Scientist: The surface this binder covers is a helix, a neighboring strand and nearby loops on a YgjP-like metallopeptidase domain-containing protein from Propionispora.

The target sequence is MDKTITLEDRTFLCHITYQKKRKTVQLKLTNSNSLDIVAPLGCQLATIEKIVVQKSKWILSRIAQLTALSAIPVNQHIQNGAALLYQGEIFQLRFSYNNTILPVYISGQEIVIALPDQSVSPEYIATQLRKWYGHAAARQLAHRTSCWSAKLKVCPKRISIKDQKTRWGSCSSSGTVSYNWRIIMAPPSVMDYLVIHELCHFLEPNHSHKFWSLVEKFSPTYRQERNWLKKNGPLLSRIL

The starting minibinder, 78 residues long, is MEEFKGPFSFTFKSIKMMLKMEEEYLRALKNGEDPEKVIARLEKKAKKEMKKDKDDEEDLFSFFLIFVLFLQELLAKK

Backbone model:
Amino acid sequence: MDKTITLEDRTFLCHITYQKKRKTVQLKLTNSNSLDIVAPLGCQLATIEKIVVQKSKWILSRIAQLTALSAIPVNQHIQNGAALLYQGEIFQLRFSYNNTILPVYISGQEIVIALPDQSVSPEYIATQLRKWYGHAAARQLAHRTSCWSAKLKVCPKRISIKDQKTRWGSCSSSGTVSYNWRIIMAPPSVMDYLVIHELCHFLEPNHSHKFWSLVEKFSPTYRQERNWLKKNGPLLSRIL
Amino acid sequence: MEEFKGPFSFTFKSIKMMLKMEEEYLRALKNGEDPEKVIARLEKKAKKEMKKDKDDEEDLFSFFLIFVLFLQELLAKK
């Protein structure tokens, strides 16, 4: 069932599907003007409209994310005001000449880099940003790997955060799970998908039908996240 | 194609210790404890536990950097 819903000055095409055993309404933004909605059987259209309005901040934030990704210049130079990605959101790089405990930190929608003076090279700045991204990736992937390892009932021996050029992650026979640090630029759901994917290799080594069924059990929308990596992966490699 | 070894490689033991420190920090703040004293206490605990295994100095250093980054993210979420 298709329905048009207006949020302020935006109009969305909503494709509504009803499911017998569902108890909640699920929203999925499929593009900047289109929502897929899965509702409980017998859910009134007015209730669905109210939920979409209540979720308007989330919907508009998601659209801004999609728009911001397309606005990042190819081969952008690292300079004051540059657009950077962090966990799927656009941040502005800001140069600061104040002393701080950490050379790089987040303040609002800015990634702030503390510089000794205005003469530092772009390579110095890029190096500091890569270190900060690497630390952030290590923390997030350590937390997510620990959480999903418990749920999947698997026990990795080590986690490695590296700059892998041909893949986003891998799982070795020795029990080391490895991730490309650039995944920290992707939305949290994409990070979770990657973690689940690599941990599933402890149970199903090959990309069989059984492997993907296991991935889908823990990451039900994994096709979305996999598609996000296909489309946006080259951009993440070019930002830094 | 050469595999690049990143700056971070952790045992699962080190990861679990880091996560436990984050939980203890958040609990202590909820209880009104002085943040600097809590950080000093947790740092001392981590150093003691890591020294029992005569662990890689690199793991201990990286562990403290990640914990400091955790604190930075907390401040940014104000």

Colleague: Every structure here is computed, and every verdict on binding is predicted from a modeled interface, not measured. The starting design is the current lead, and residues numbered above 100 are always the target's.

Scientist: In which direction do S9P and F70L together push binding?

Colleague: Downward, the prediction says. In the binder's strand, Ser9 hydrogen-bonds to target Arg158, while Phe70 in its third helix rests against Arg139. The mutant cannot be placed reliably. Proline lacks a backbone NH and may distort the strand, but either edit could be responsible.

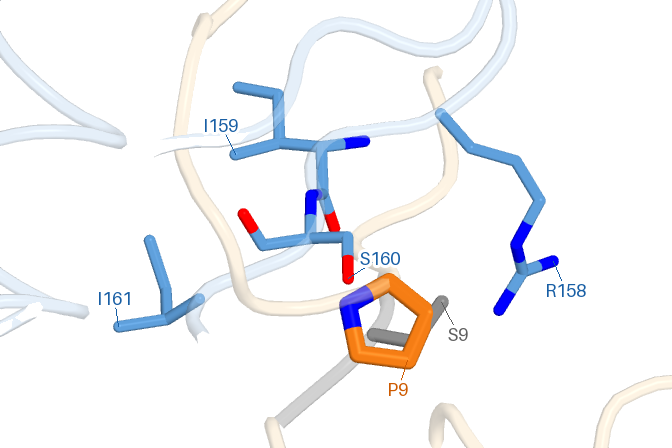
S9P overlaid on the earlier pose, with the old side chain gray, the new one orange and target Arg158 to Ile161 blue. Only one of the repeated predictions is pictured each time, with dashes for its possible hydrogen bonds; the text counts only contacts that most of the models share.

Scientist: Would F12V with L69M disrupt binding?

Colleague: Yes, predicted binding suffers. Phe12, in the binder's first helix, lies against target Ser146, Pro156 and Ile159, and Leu69, in the third, meets His135. Valine is shorter and less suited to helices, but with paired edits and no dependable pose, that explanation is tentative.

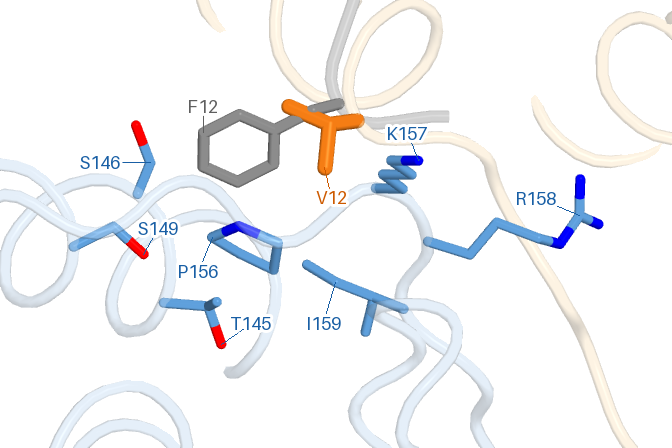
F12V beside target Ser146, Pro156 and Ile159.

Scientist: Weaker or stronger with F12R alone?

Colleague: Weaker, as modeled, and the pose is again uncertain. Arginine has plenty of length, so I infer that its charge is a poor substitute for a ring against nonpolar Pro156 and Ile159 on the target.

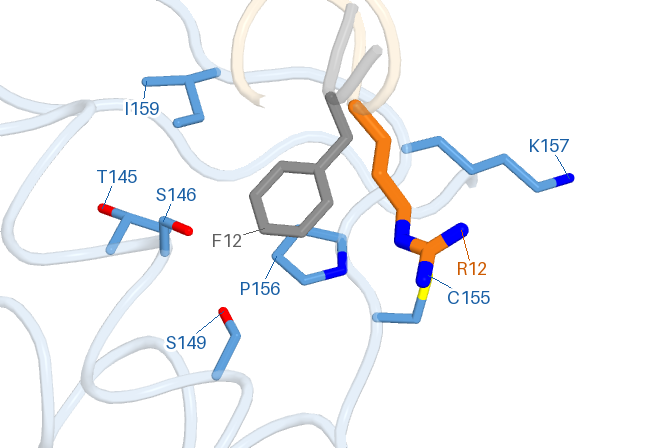
F12R with target Ser146, Pro156, Lys157 and Ile159.

Scientist: Does E3L reduce the binder's hold?

Colleague: No, the predicted hold is about the same, so the current lead stays. Glu3, in the binder's opening loop, has no stable partner. Leucine reaches target Arg130, but binder Leu65 and Ile66 lose contact with His135 and Arg139 respectively, perhaps canceling the gain.

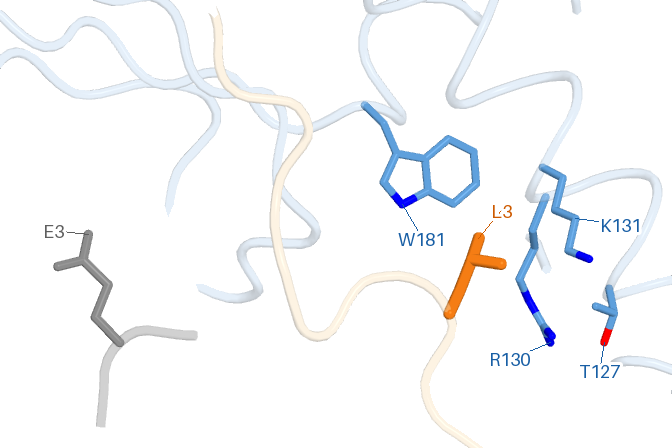
E3L near target Arg130 and Lys131, with the old binder overlaid on the new pose.

Scientist: Does the mutant with F4L and K5T outperform the current lead?

Colleague: No, it is predicted to be on par, and isn't kept. In that same loop, Phe4 only grazes target Lys162 and Asp163, and leucine finds no lasting partner. Threonine brushes Asp163 where Lys5 made no regular contact, so little seems to be traded.

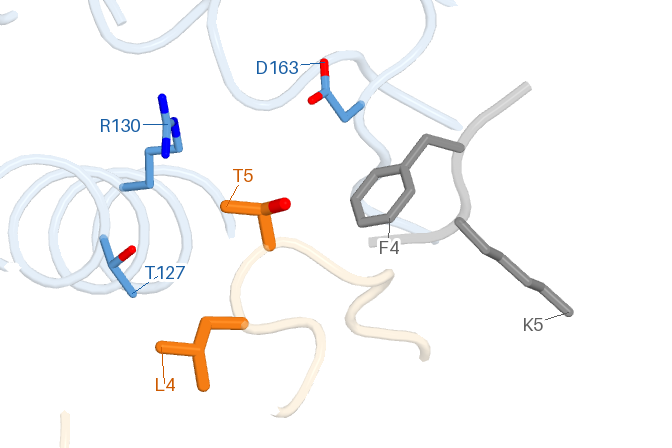
F4L and K5T near target Arg130 and Asp163, with the old binder overlaid on the new pose.

Scientist: Which way do T11N and F12E push binding?

Colleague: Downward in the model, with no trustworthy pose. Binder Thr11, in the strand, only skims target Lys157 and Arg158. I suspect the charge replacing Phe12's nonpolar ring, though the edits aren't separated.

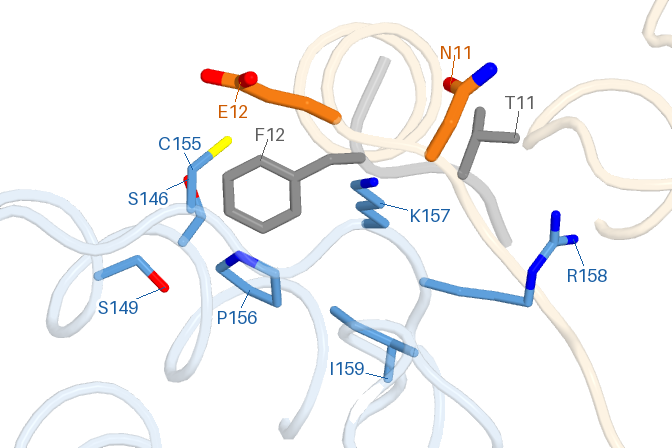
T11N and F12E beside target Pro156 to Ile159.

Scientist: Would F8S with F12E disrupt binding?

Colleague: Yes, it is expected to, and the placement is unresolved. Binder Phe8 projects from the strand onto target Gly134, His135, Ala138 and Ile161. Small, polar serine probably cannot fill that space, but F12E obscures its individual cost.

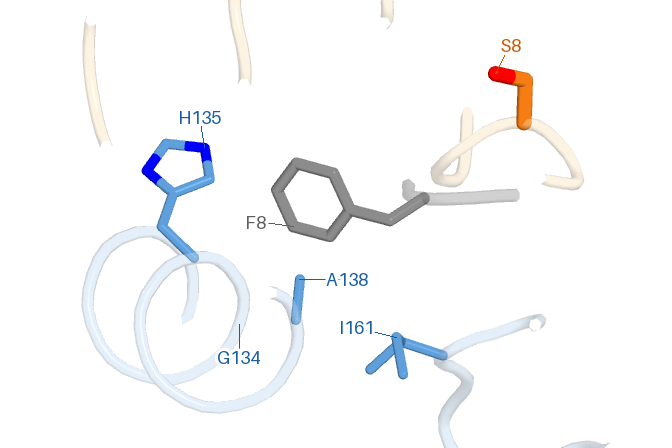
F8S overlaid on the earlier pose, with target Gly134, His135, Ala138 and Ile161.

Scientist: Weaker or stronger with F12M and Q72F?

Colleague: Stronger by prediction, so this becomes the current lead. Binder Met12, flexible and nonpolar, keeps the contacts with target Pro156 and Ile159 and the backbone hydrogen bond to Lys157. In the third helix, Gln72 touched Leu102 and Tyr105, whereas phenylalanine meets Ile101 and Leu102, plausibly a better hydrophobic match. Binder Thr11 also settles against Arg158. Neither edit can take sole credit.

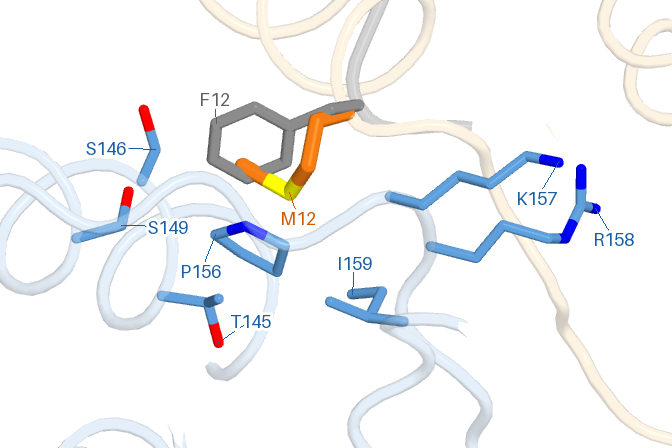
F12M beside target Pro156, Lys157 and Ile159.

Scientist: Do E3Y and F4I loosen the hold?

Colleague: No, the computed hold becomes firmer, and both are carried forward. Binder Glu3 sat near the like charge of target Glu123. Tyrosine nestles among Leu102, Pro103, Val104, Lys131, Trp132 and His135, and hydrogen-bonds to Val104's backbone, a setting that seems to suit a ring with a polar tip. Ile4 meets His135, where Phe4 in the preceding lead touched Gly134 and Trp181.

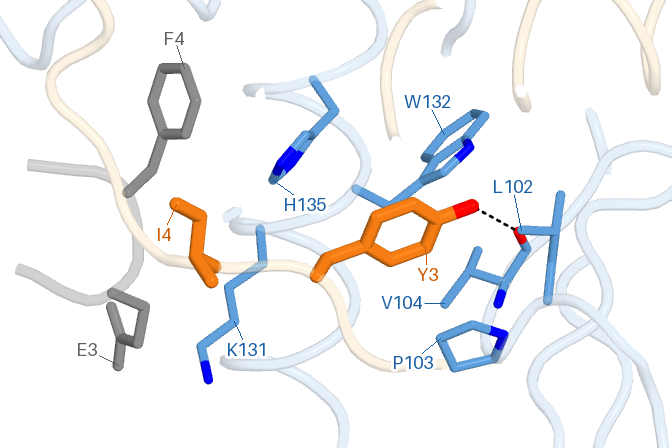
E3Y and F4I with target Val104, Trp132 and His135, the old binder overlaid on the new pose.

Scientist: Is it correct that L69F outperforms the current lead?

Colleague: No, predicted binding is comparable, and Leu69 stays. The larger ring keeps target His135 and adds Leu102, but losses elsewhere, including binder Glu73's salt bridge to Arg139, may offset that.

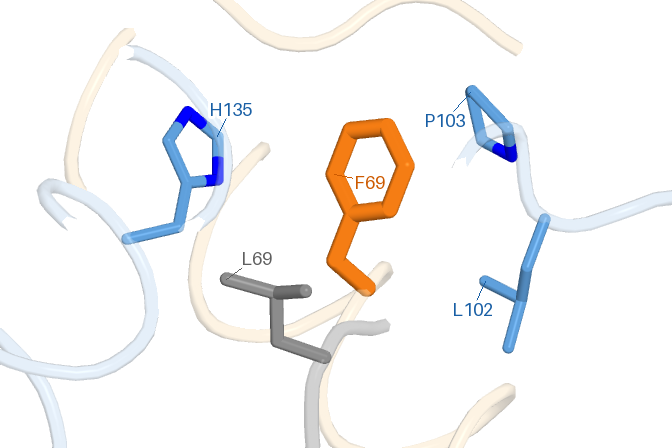
L69F near target Leu102 and His135, with the old binder overlaid on the new pose.

Scientist: In which direction does Y3W push binding?

Colleague: Downward, as computed. Tryptophan lies against target Arg130, Lys131 and Trp181, giving up most of tyrosine's neighbors and the bond to Val104. It is bulkier and lacks the hydroxyl, so being aromatic apparently isn't enough.

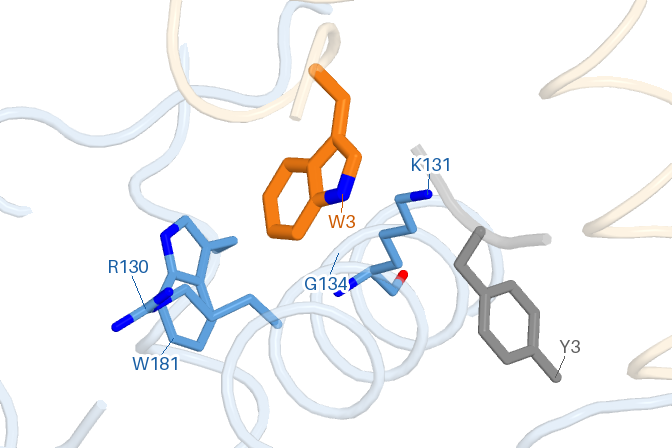
Y3W near target Arg130, Lys131 and Trp181, with the old binder overlaid on the new pose.

Scientist: Would S14T disrupt binding?

Colleague: No, modeled binding looks undisturbed, and the current lead stands. Neither side chain at this first-helix position consistently reaches the target. Binder Glu22 loses its salt bridge to Arg139, among other shifts, without evident net cost.

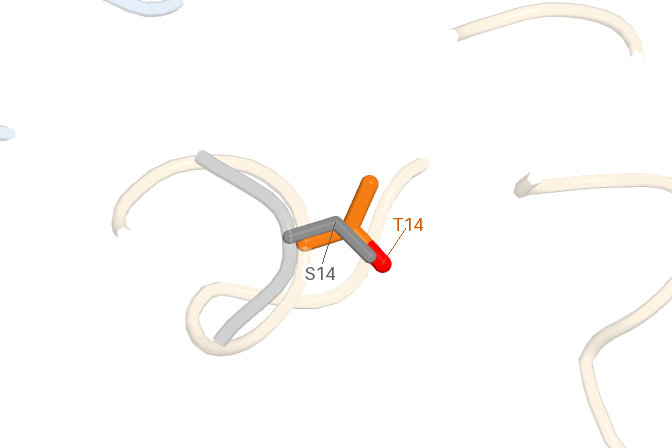
S14T, with no target residue close enough to draw.

Scientist: Weaker or stronger with D55G?

Colleague: Neither, by prediction, so Asp55 stays. From the binder's third helix it only brushes target Arg158, which may be why losing its charge and that contact matters little.

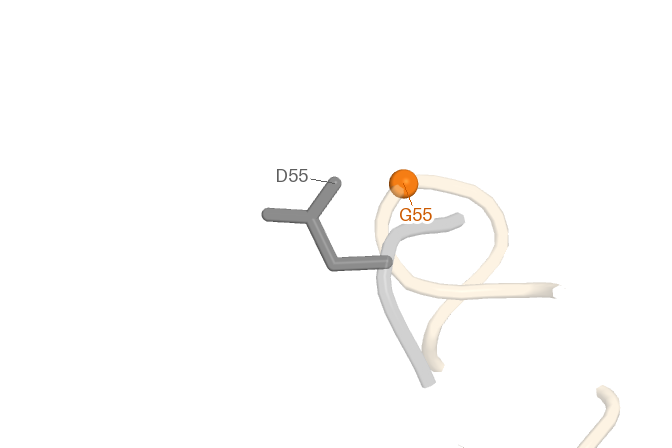
D55G with the old binder overlaid on the new pose and no target residue in range.

Scientist: Do Y3D and F72R reduce the hold?

Colleague: Yes, the predicted hold drops sharply. Binder Asp3 keeps none of tyrosine's contacts, and Arg72 retains target Leu102 but loses Tyr105, which Phe72 touches in the current lead. Both put charges where rings met largely nonpolar surface, so both may contribute.

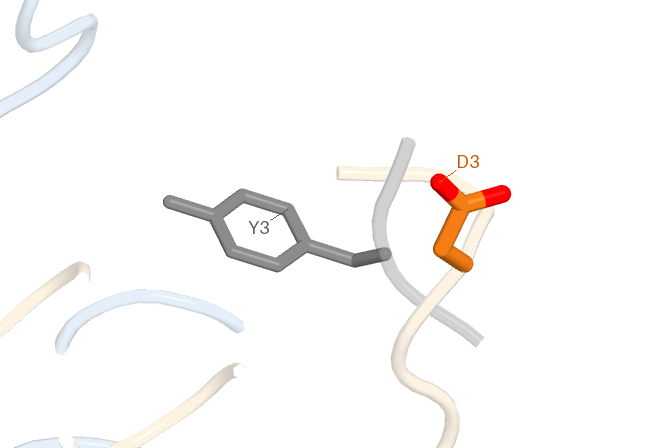
Y3D with the old binder overlaid on the new pose and no target residue near enough to show.

Scientist: Does the Y3E mutant outperform the current lead?

Colleague: No, it underperforms in the model. Glutamate forms a salt bridge with target Lys162 but leaves the pocket around Val104 and Trp132. Because binder Ile4 remains, this reversal shows that Tyr3 itself matters to the prediction.

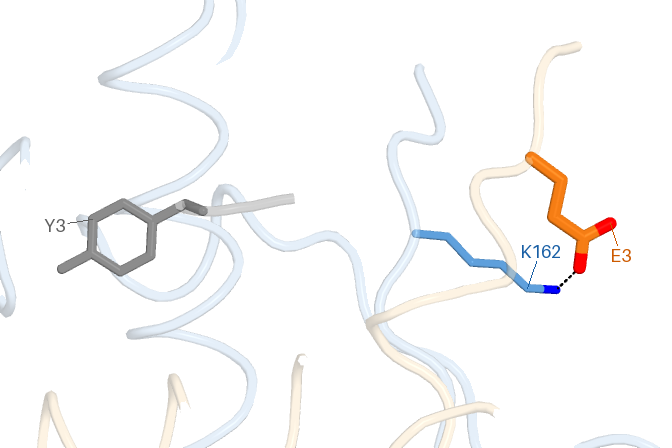
Y3E beside target Lys162, with the old binder overlaid on the new pose.

Scientist: Which way does L19I push binding?

Colleague: Upward, the prediction says, and it joins the current lead. Both side chains reach from the first helix to target His143. Binder Met1 gains Ile101 while Ile66 loses Ala138, so the contacts don't clearly explain the improvement.

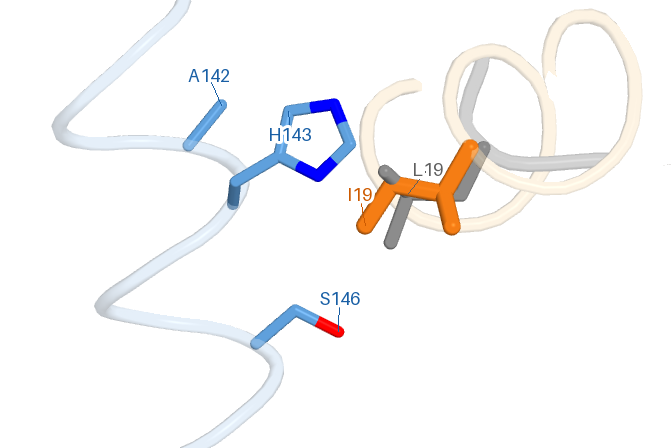
L19I beside target Ala142, His143 and Ser146.

Scientist: Would T11S disrupt binding?

Colleague: No, it enhances predicted binding and is kept. Thr11 only skims target Lys157 and Arg158 in the current lead, whereas serine sits against Arg158. That arginine also gains salt bridges with binder Asp53 and Asp56 and a backbone hydrogen bond with Ser9. Removing a methyl group may give it room to settle.

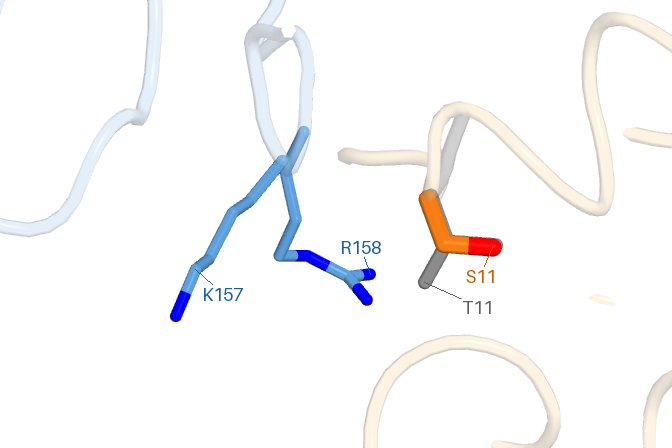
T11S beside target Lys157 and Arg158.

Scientist: Weaker or stronger with S9N?

Colleague: Weaker, as modeled. Binder Ser9 hydrogen-bonds to target Arg158, while the longer asparagine bonds to Ser160 instead. Arg158 also swaps binder Asp53 for Asp59 as a partner. Given the proline mutant too, a small polar residue with an ordinary backbone seems to fit here.

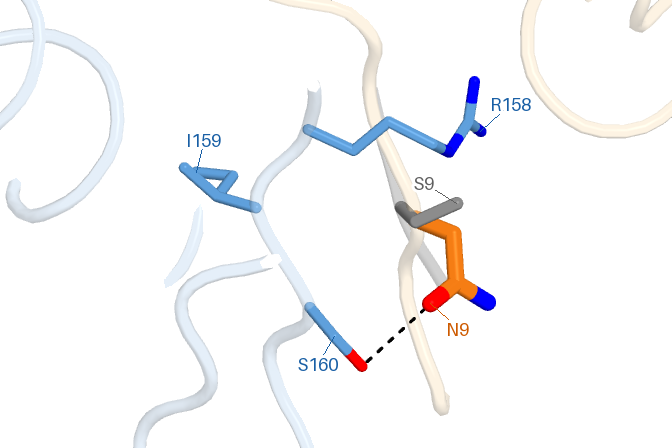
S9N beside target Arg158, Ile159 and Ser160.

Scientist: Which design comes out best overall?

Colleague: The one carrying E3Y, F4I, T11S, M12 from the edit F12M, L19I and Q72F. It is predicted to bind far better than the start, with a confidently modeled interface.

Its sequence is MEYIKGPFSFSMKSIKMMIKMEEEYLRALKNGEDPEKVIARLEKKAKKEMKKDKDDEEDLFSFFLIFVLFLFELLAKK

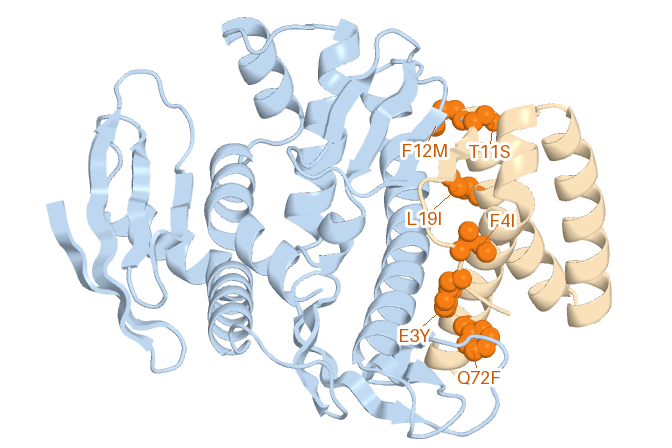
The final complex, with the target pale blue, the binder pale orange and side chains that differ from the start as orange spheres.

Scientist: What does this target want from a binder?

Colleague: The predictions favor backbone pairing along the target's strand, with binder Phe8, Phe10 and Met12 bonded to Ile161, Ile159 and Lys157. They favor small serines at binder positions 9 and 11, with acidic side chains nearby for Arg158, and a sizable nonpolar residue at 12. Tyrosine suits position 3, filling the pocket by Trp132 and bonding to Val104. The binder's helices supply hydrophobic cover, with Ile19 on His143 and Phe72 on Ile101, Leu102 and Tyr105, while Glu22 and Glu73 pair with Arg139.

They disfavor charge at binder position 12, acids or tryptophan at 3, and asparagine at 9. Proline at 9, serine at 8, valine at 12 and arginine at 72 also look risky, though each appears only alongside another edit.